User: How does this starting nanobody sit on its target, the PTS lactose/cellobiose transporter subunit IIA from Traorella?

Target: MEDIVMICCQIISKVGEAKSLFVEAMRKARKKEYNNVNELMKKGEQRMLEGQRIHAQMLQKSASKDDNLEINLLLIHSEDQMSSVETISVIAEEYIALCKEIL

Starting design: QVQLQESGGGLVQPGGSLRLSCAASGSIEDIAVYGWYRQAPGKQRELVAAIASSGFTFYADSVKGRFTISRDNAKNTVYLQMNSLKPEDTAVYYCTAPDSDTDDEYWGQGTQVTVSS

Backbone model:
């Protein structure tokens, strides 16, 4: 029960870090500041994978959703943040590639 | 190799307040979440509150509106402000942080909180 809450918070934190790194990389690319853009993207990918690993381990342990409404909402939130950041990762890669081609 | 050190426990009358502190040291850069657990005599350990590095917080129903978790990143310290204390809050309170790399957890040694008249 309590382990699920701590696990969801870990997922949210890890993927939140990834999102910040991807957004920073896109901002630097838009401003033509390409030093460290690759490092920001690689670090963001690492954080995203860490969140995905924690989520996969939760599923492997057969952790089921609790009847507690707040825990279920927290689990839903962790999964929607992870999915959103996975999408942002793809967008960030294409955005940076576009910046390099037209800027 | 994270060390967690709790402080601030003690004896307090019902309705009183205490603030617990958890000082973190060592390899703390990878700590994404801190939690406060408590264990009353003869009871199972229960999560009281958690705070993520993003600032997201969680509270058990039994403490909502009375307890506040916070962190000071400059001091590497997590706080639990406990207001309107009740005898049922009597427990040993533990600070914890999961290690995201090893699936292990770091735990402090605990601090006793006793609420009685």
């Amino acid at each position: 029960m309590e382990d699920i809450v701590m696990i969801c918070c870990q997922i949210i934190s890890k993927v939140g870090e990834a999102k910040s790194l991807f957004v920073e990389a896109m901002r630097k690319a838009r401003k033509k500041e390409y030093n460290n853009v690759n490092e920001l993207m690689k670090k963001g990918e690492q954080r995203m994978l860490e969140g995905q690993r924690i989520h996969a381990q939760m599923l492997q342990k057969s952790a089921s959703k609790d009847d507690n409404l707040e825990i279920n909402l927290l689990l839903i939130h962790s999964e929607d943040q992870m999915s959103s950041v996975e999408t942002i990762s793809v967008i960030a890669e294409e955005y940076i590639a576009l910046c390099k081609e037209i800027l | 190799q994270v060390q967690l050190q709790e402080s601030g426990g003690g004896l307090v009358q019902p309705g009183g307040s205490l603030r617990l502190s958890c000082a973190a040291s060592g390899s703390i850069e990878d700590i994404a979440v801190y939690g406060w657990y408590r264990q009353a005599p003869g009871k199972q350990r229960e999560l009281v509150a958690a705070i993520a590095s993003s600032g997201f917080t969680f509270y058990a129903d039994s403490v909502k509106g009375r307890f506040t978790i916070s962190r000071d990143n400059a001091k590497n310290t997590v706080y639990l402000q406990m207001n309107s204390l009740k005898p049922e809050d009597t427990a040993v309170y533990y600070c914890t942080a999961p290690d995201s790399d090893t699936d292990d957890e770091y735990w402090g040694q605990g601090t006793q909180v006793t609420v009685s008249s």

Expert: It lies against a helical surface. Binder Val33 in CDR1 rests on target Met6, Cys9 and Gln10, while binder Ala32 and Ser53 hydrogen-bond to target Ser13. In CDR2, Phe56 covers target Cys9 and Leu74, and Phe58 meets target Val5 and Glu70. CDR3 and the framework also make contact. Numbering is sequential along each chain, not an antibody scheme.

Structures and outcomes alike are computed by a prediction model, with nothing measured in a lab. Each variant is built on the incumbent, the best design so far, and compared with it.

User: How does G35Q change binding?

Expert: It sharply erodes predicted binding. Binder Gly35 in CDR1 only grazes target Met6, and with glutamine there the nanobody cannot be placed reliably. Glycine has no side chain, so the site may lack room for a long one.

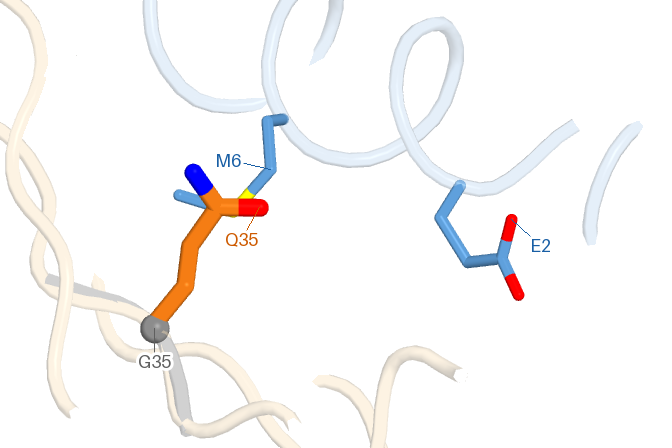
G35Q laid onto the earlier design's pose, with the old residue gray, the new side chain orange and target Glu2 and Met6 blue. In every panel, a dashed line is a polar contact in that particular model; only those that persist from model to model count as bonds in the text.

User: Is the D103E variant worth synthesizing for tighter binding?

Expert: Probably not; predicted binding looks unchanged. Asp103 in CDR3 brushes target Arg53 and Gln57, and the longer glutamate, with the same charge, brushes only Gln57. Binder Ser100 gains contact with target Ile54, to no evident benefit.

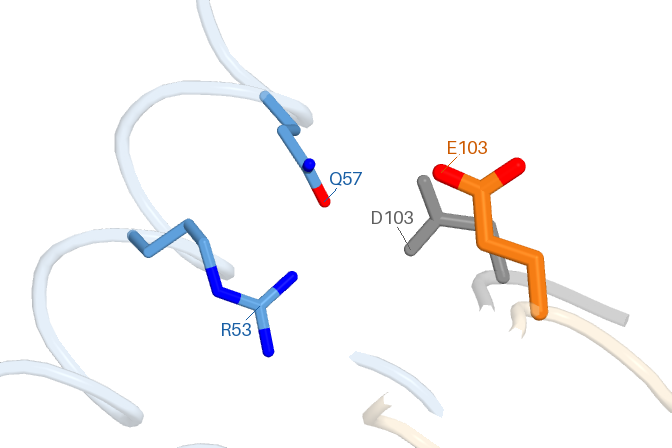
D103E beside target Arg53 and Gln57.

User: I only have budget for variants that improve binding. Does D103A/E105S qualify?

Expert: It doesn't; computed binding is flat. Neither new CDR3 side chain keeps a steady contact. Binder Glu105's like-charge pairing with target Asp3 disappears, and binder Ala32 and Ala52 settle against target Gln10 and Cys9, respectively. The two acids seem dispensable here, though opposing effects could cancel.

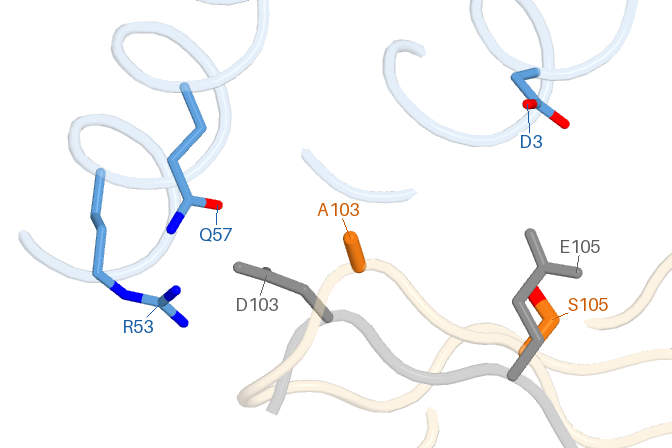
D103A/E105S with target Asp3, Arg53 and Gln57.

User: If the binder carried F58S, would binding get stronger?

Expert: No, it is expected to stay about the same. The CDR2 ring lies on target Val5 and Glu70, whereas serine hardly reaches Val5. Framework Leu47 picks up target Asp3, but the contacts don't clearly explain why losing the ring is tolerated.

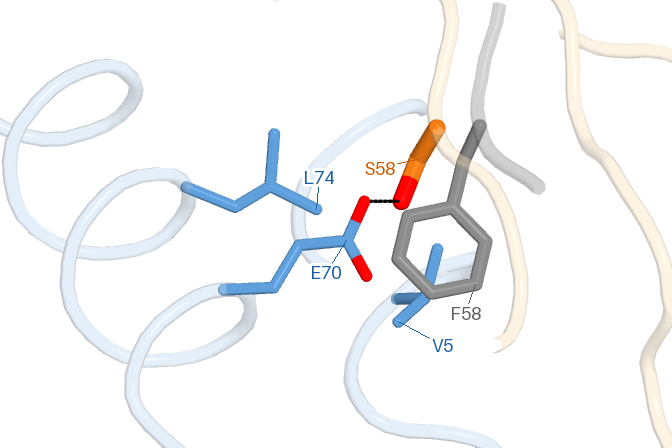
F58S with target Val5, Glu70 and Leu74.

User: Does V33I reduce the binder's hold?

Expert: Yes, the modelled hold is reduced. Valine nestles against target Met6, Cys9 and Gln10, while the isoleucine variant finds no dependable placement. The swap adds just one methylene group, which suggests a snug fit against the helix.

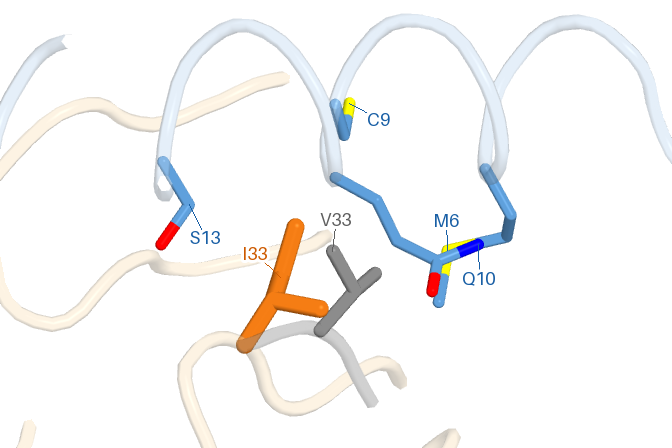
V33I with target Met6, Cys9, Gln10 and Ser13.

User: What does G35Q/F56Y do to binding?

Expert: It greatly erodes predicted binding. The incumbent has Gly35 near target Met6 and Phe56 on target Cys9 and Leu74, but the variant's position is too uncertain to assign contacts. G35Q alone already causes a large drop, so tyrosine's added hydroxyl cannot be judged.

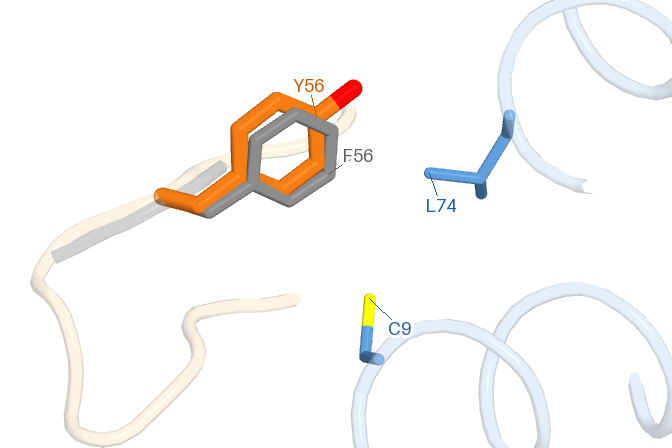
F56Y, with the variant laid onto the earlier design's pose, beside target Cys9 and Leu74.

User: Is S100Q worth making?

Expert: Yes, likely worth it: predicted binding improves, and this variant replaces the starting design as the incumbent. The contacts don't explain the gain. Ser100 in CDR3 has a hydrogen bond to target Lys14 and a backbone one to target Arg53, while glutamine merely skims Lys14. Binder Pro98 also loses target Met6.

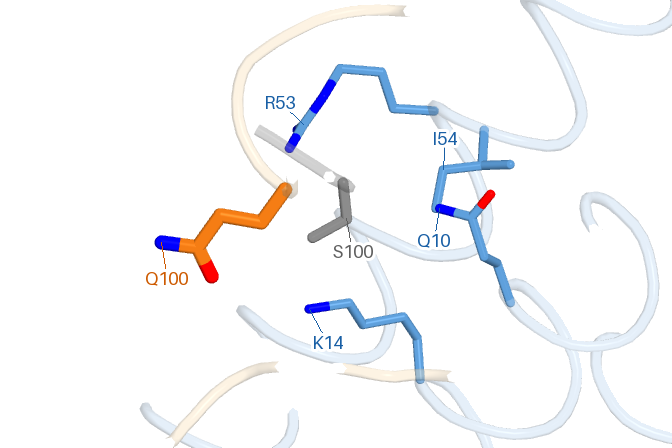
S100Q with target Gln10, Lys14, Arg53 and Ile54.

User: Does G35Q qualify for my budget on this incumbent?

Expert: It doesn't; computed binding falls steeply. Glycine's faint contact with target Met6 again gives way to an unreliable placement, so binder Gln100 does not rescue the swap.

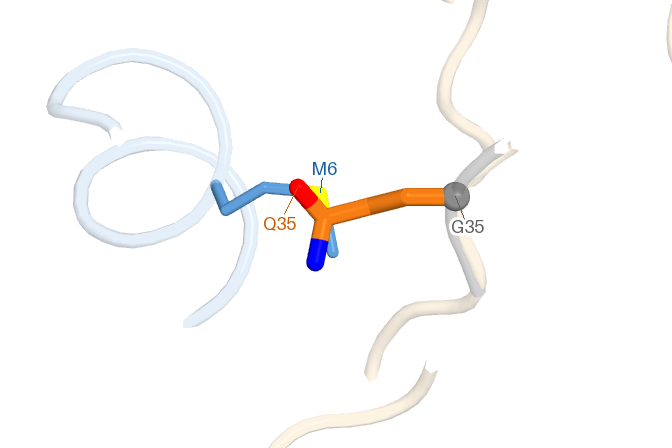
G35Q laid onto the earlier design's pose, beside target Met6.

User: Would E105R make binding stronger?

Expert: No, it is predicted to weaken instead. Glu105 in CDR3 only grazes target Met1, while arginine forms a salt bridge with target Asp3. However, binder Leu47 loses its packing against target Met6. That loss may contribute, and a new charge pair evidently does not guarantee a gain.

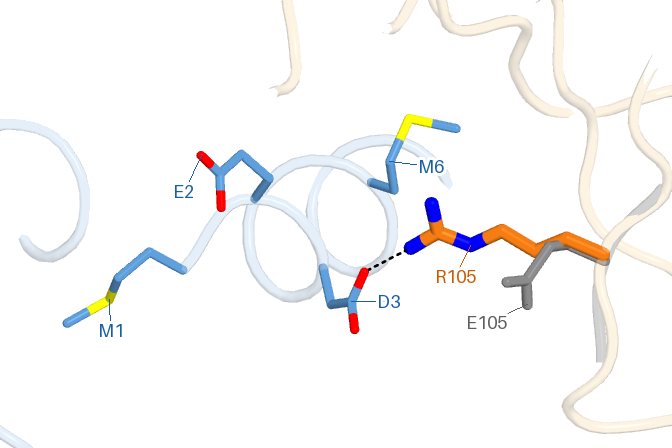
E105R with target Met1, Glu2, Asp3 and Met6.

User: Does D103E loosen this incumbent's hold?

Expert: No, the modelled hold is essentially unaffected, and Asp103 stays. That binder residue now forms a salt bridge with target Lys61, and glutamate preserves it. Either acid can apparently reach the flexible lysine.

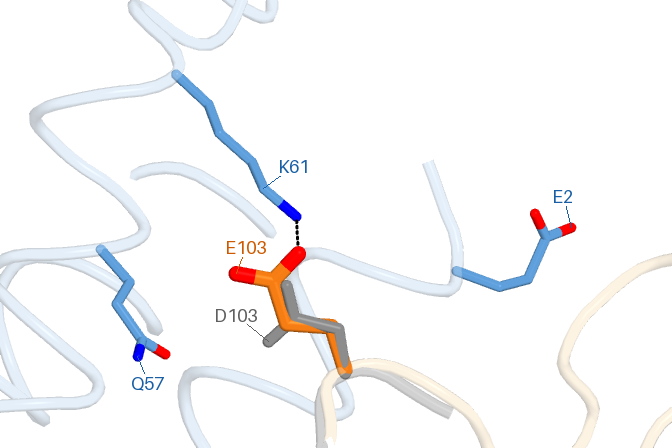
D103E with target Glu2, Gln57 and Lys61.

User: Briefly, how does S53Y affect binding?

Expert: It leaves predicted binding about as is, so serine stays. This CDR2 position keeps its backbone hydrogen bond to target Ser13 but loses the side-chain one, and binder Leu47 comes off target Met6. The backbone bond, which needs no particular side chain, may be the more important link.

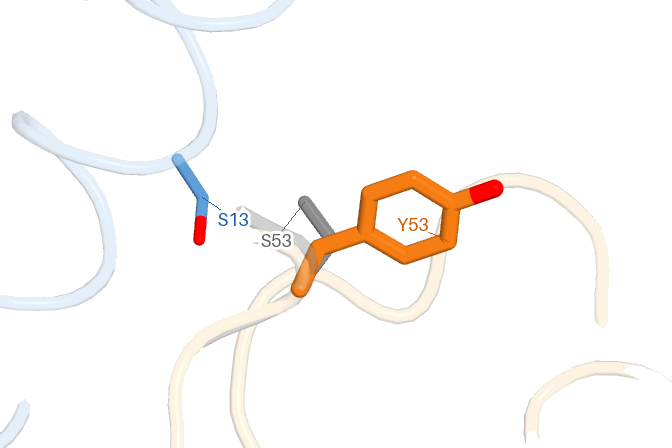
S53Y beside target Ser13.

User: Is P98A worth synthesizing?

Expert: Yes, probably: it is predicted to bind better and becomes the incumbent, keeping S100Q. Proline in CDR3 presses on target Gln10, which alanine only brushes. Nearby, binder Gln100 gains a hydrogen bond to the backbone of target Ser13, lies against target Lys14 and bonds to it through its own backbone. Binder Asp103 loses its bridge to target Lys61. Removing proline's rigid ring plausibly lets the loop settle closer to the helix.

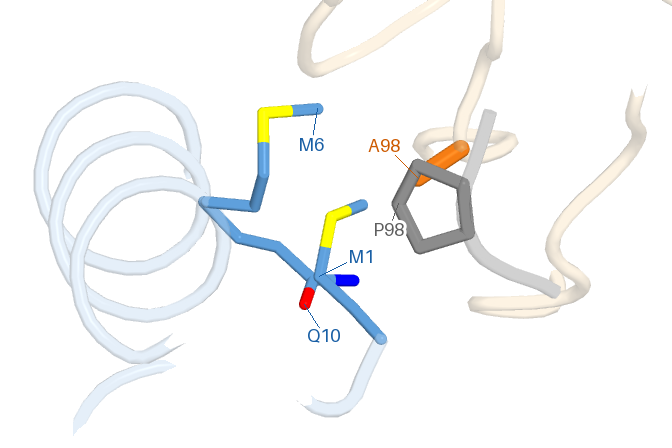
P98A with target Met1, Met6 and Gln10.

User: With that loop changed, does G35Q earn a place in my budget?

Expert: It doesn't; expected binding drops a long way. Glycine still sits just within reach of target Met6, and glutamine still leaves the complex without a trustworthy arrangement. The problem appears independent of these CDR3 swaps.

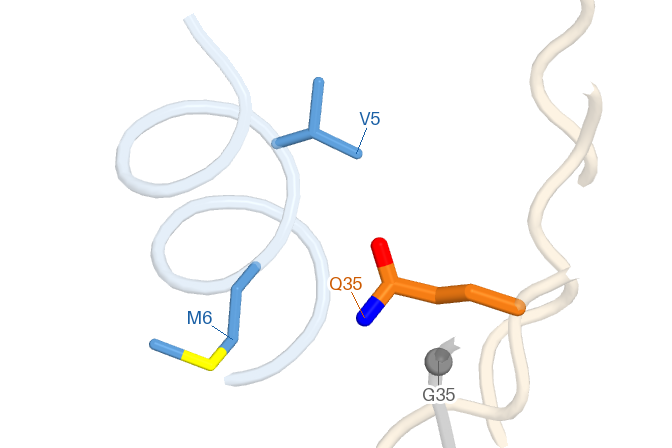
G35Q with target Val5 and Met6.

User: Would the binder be stronger with F58Y?

Expert: No, computed binding stays about level, and phenylalanine remains. Both rings rest on target Val5 and Glu70, so the hydroxyl seems to be accommodated without adding anything.

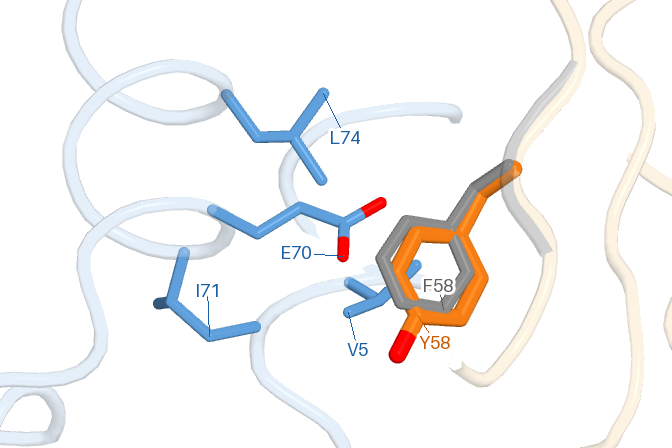
F58Y with target Val5, Glu70, Ile71 and Leu74.

User: Does F58L reduce the hold?

Expert: Yes, the predicted hold is reduced. Leucine keeps target Val5 but trades target Glu70 for Leu74. A flat ring may suit this surface better than a branched chain. Serine is tolerated here in the starting design, though, so a ring is not a general requirement.

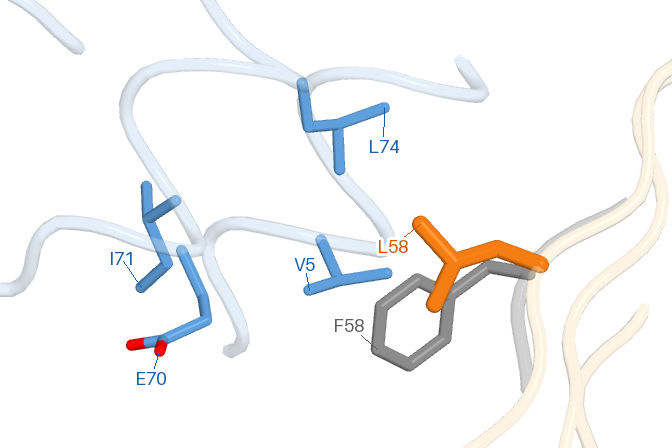
F58L with target Val5, Glu70, Ile71 and Leu74.

User: What is the effect of Q100G?

Expert: It erodes modelled binding. Glutamine lies along target Lys14 and hydrogen-bonds to target Glu17 and the backbone of target Ser13. Glycine offers only backbone bonds, to target Lys14 and Arg47, and binder Asp30 now sits near the like-charged target Glu17. Losing the side-chain contacts is the likely cost.

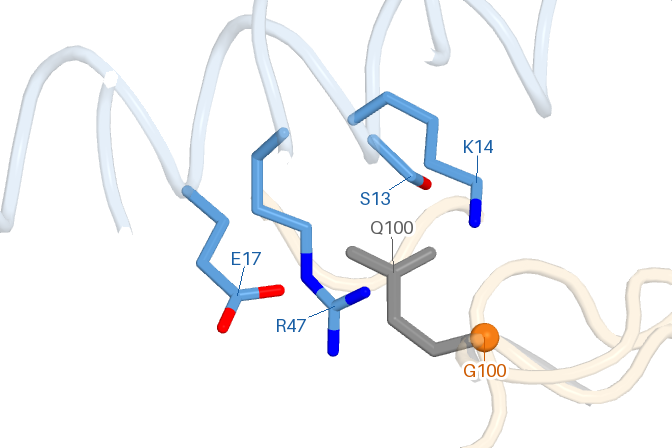
Q100G with target Ser13, Lys14, Glu17 and Arg47.

User: Is S54R/E105R worth making for tighter binding?

Expert: Yes, likely: predicted binding improves, and both swaps join the incumbent. Ser54 in CDR2 only skims target Ile12 and Ser13, while arginine lies over target Gly16, where the absent side chain leaves room. Binder Glu105 grazes target Met1 and Glu2, whereas Arg105 forms a salt bridge with target Asp3 and rests against target Met6.

Binder Thr96 also gains target Met6 as binder Leu47 loses it, and binder Phe58 gains target Leu74. Neither swap can take the credit: S54R is never tried alone, and E105R alone fares worse on an earlier incumbent that still has Pro98.

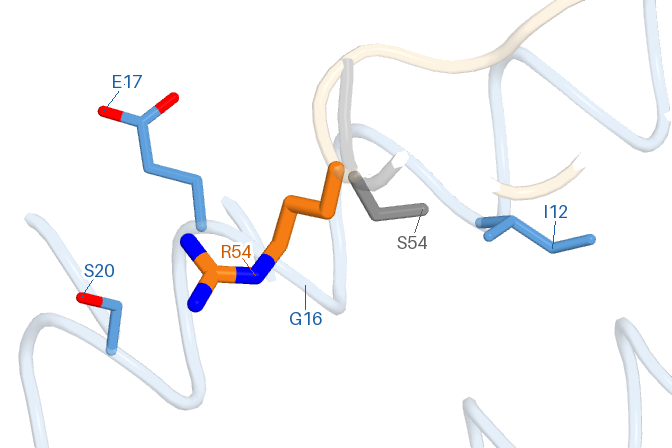
S54R with target Ile12, Gly16, Glu17 and Ser20.

User: Does Q100S qualify for my budget?

Expert: It doesn't; computed binding goes down. Serine keeps the backbone bonds to target Lys14 and Arg47, but loses glutamine's packing on Lys14 and its bonds to target Ser13 and Glu17. Although polar, serine seems too short to span those partners.

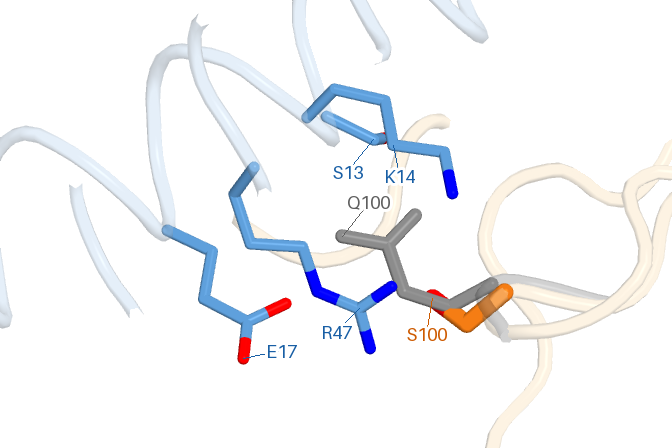
Q100S with target Ser13, Lys14, Glu17 and Arg47.

User: Which design is best overall?

Expert: The incumbent carrying S54R/P98A/S100Q/E105R. It is predicted to bind far better than the start, with moderate confidence in its modelled interface.

Final design: QVQLQESGGGLVQPGGSLRLSCAASGSIEDIAVYGWYRQAPGKQRELVAAIASRGFTFYADSVKGRFTISRDNAKNTVYLQMNSLKPEDTAVYYCTAADQDTDDRYWGQGTQVTVSS

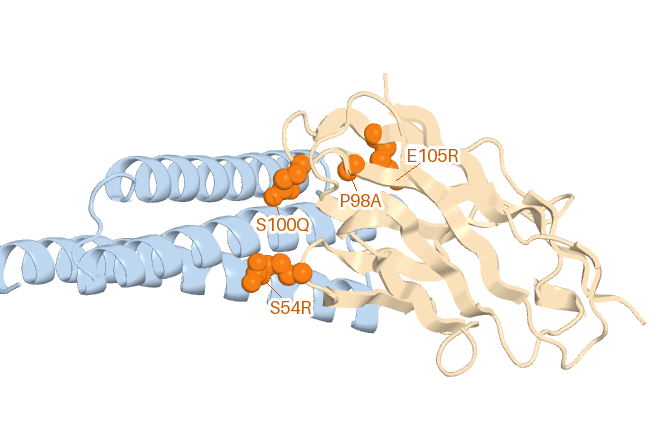
The whole final complex, with the target pale blue, the binder pale orange and the side chains of S54R/P98A/S100Q/E105R as orange spheres.

User: What does this target want from a binder?

Expert: The predictions favor hydrophobic cover over target Val5, Met6, Cys9, Ile12 and Leu74. Binder Val33, Phe56 and Phe58 supply much of it, helped by Tyr37, Leu47 and Thr96, and tyrosine serves about as well at position 58. Beside that patch, binder Ala32 and Ser53 make backbone hydrogen bonds to target Ser13.

In CDR3, they favor alanine over proline at 98 and a long, polar glutamine at 100 to reach target Ser13, Lys14 and Glu17. Arginines at binder 54 and 105 are favored together, the first over target Gly16 and the second at target Asp3 and Met6. Binder Lys64, Asp101 and Asp103 pair with target Glu70, Arg47 and Lys14, respectively, though no variant isolates the value of those bridges.

The swaps to avoid on the binder, by these predictions, are glutamine in place of Gly35 above all, then isoleucine at 33, leucine at 58, and glycine or serine at 100. Arg105 should not be counted on by itself.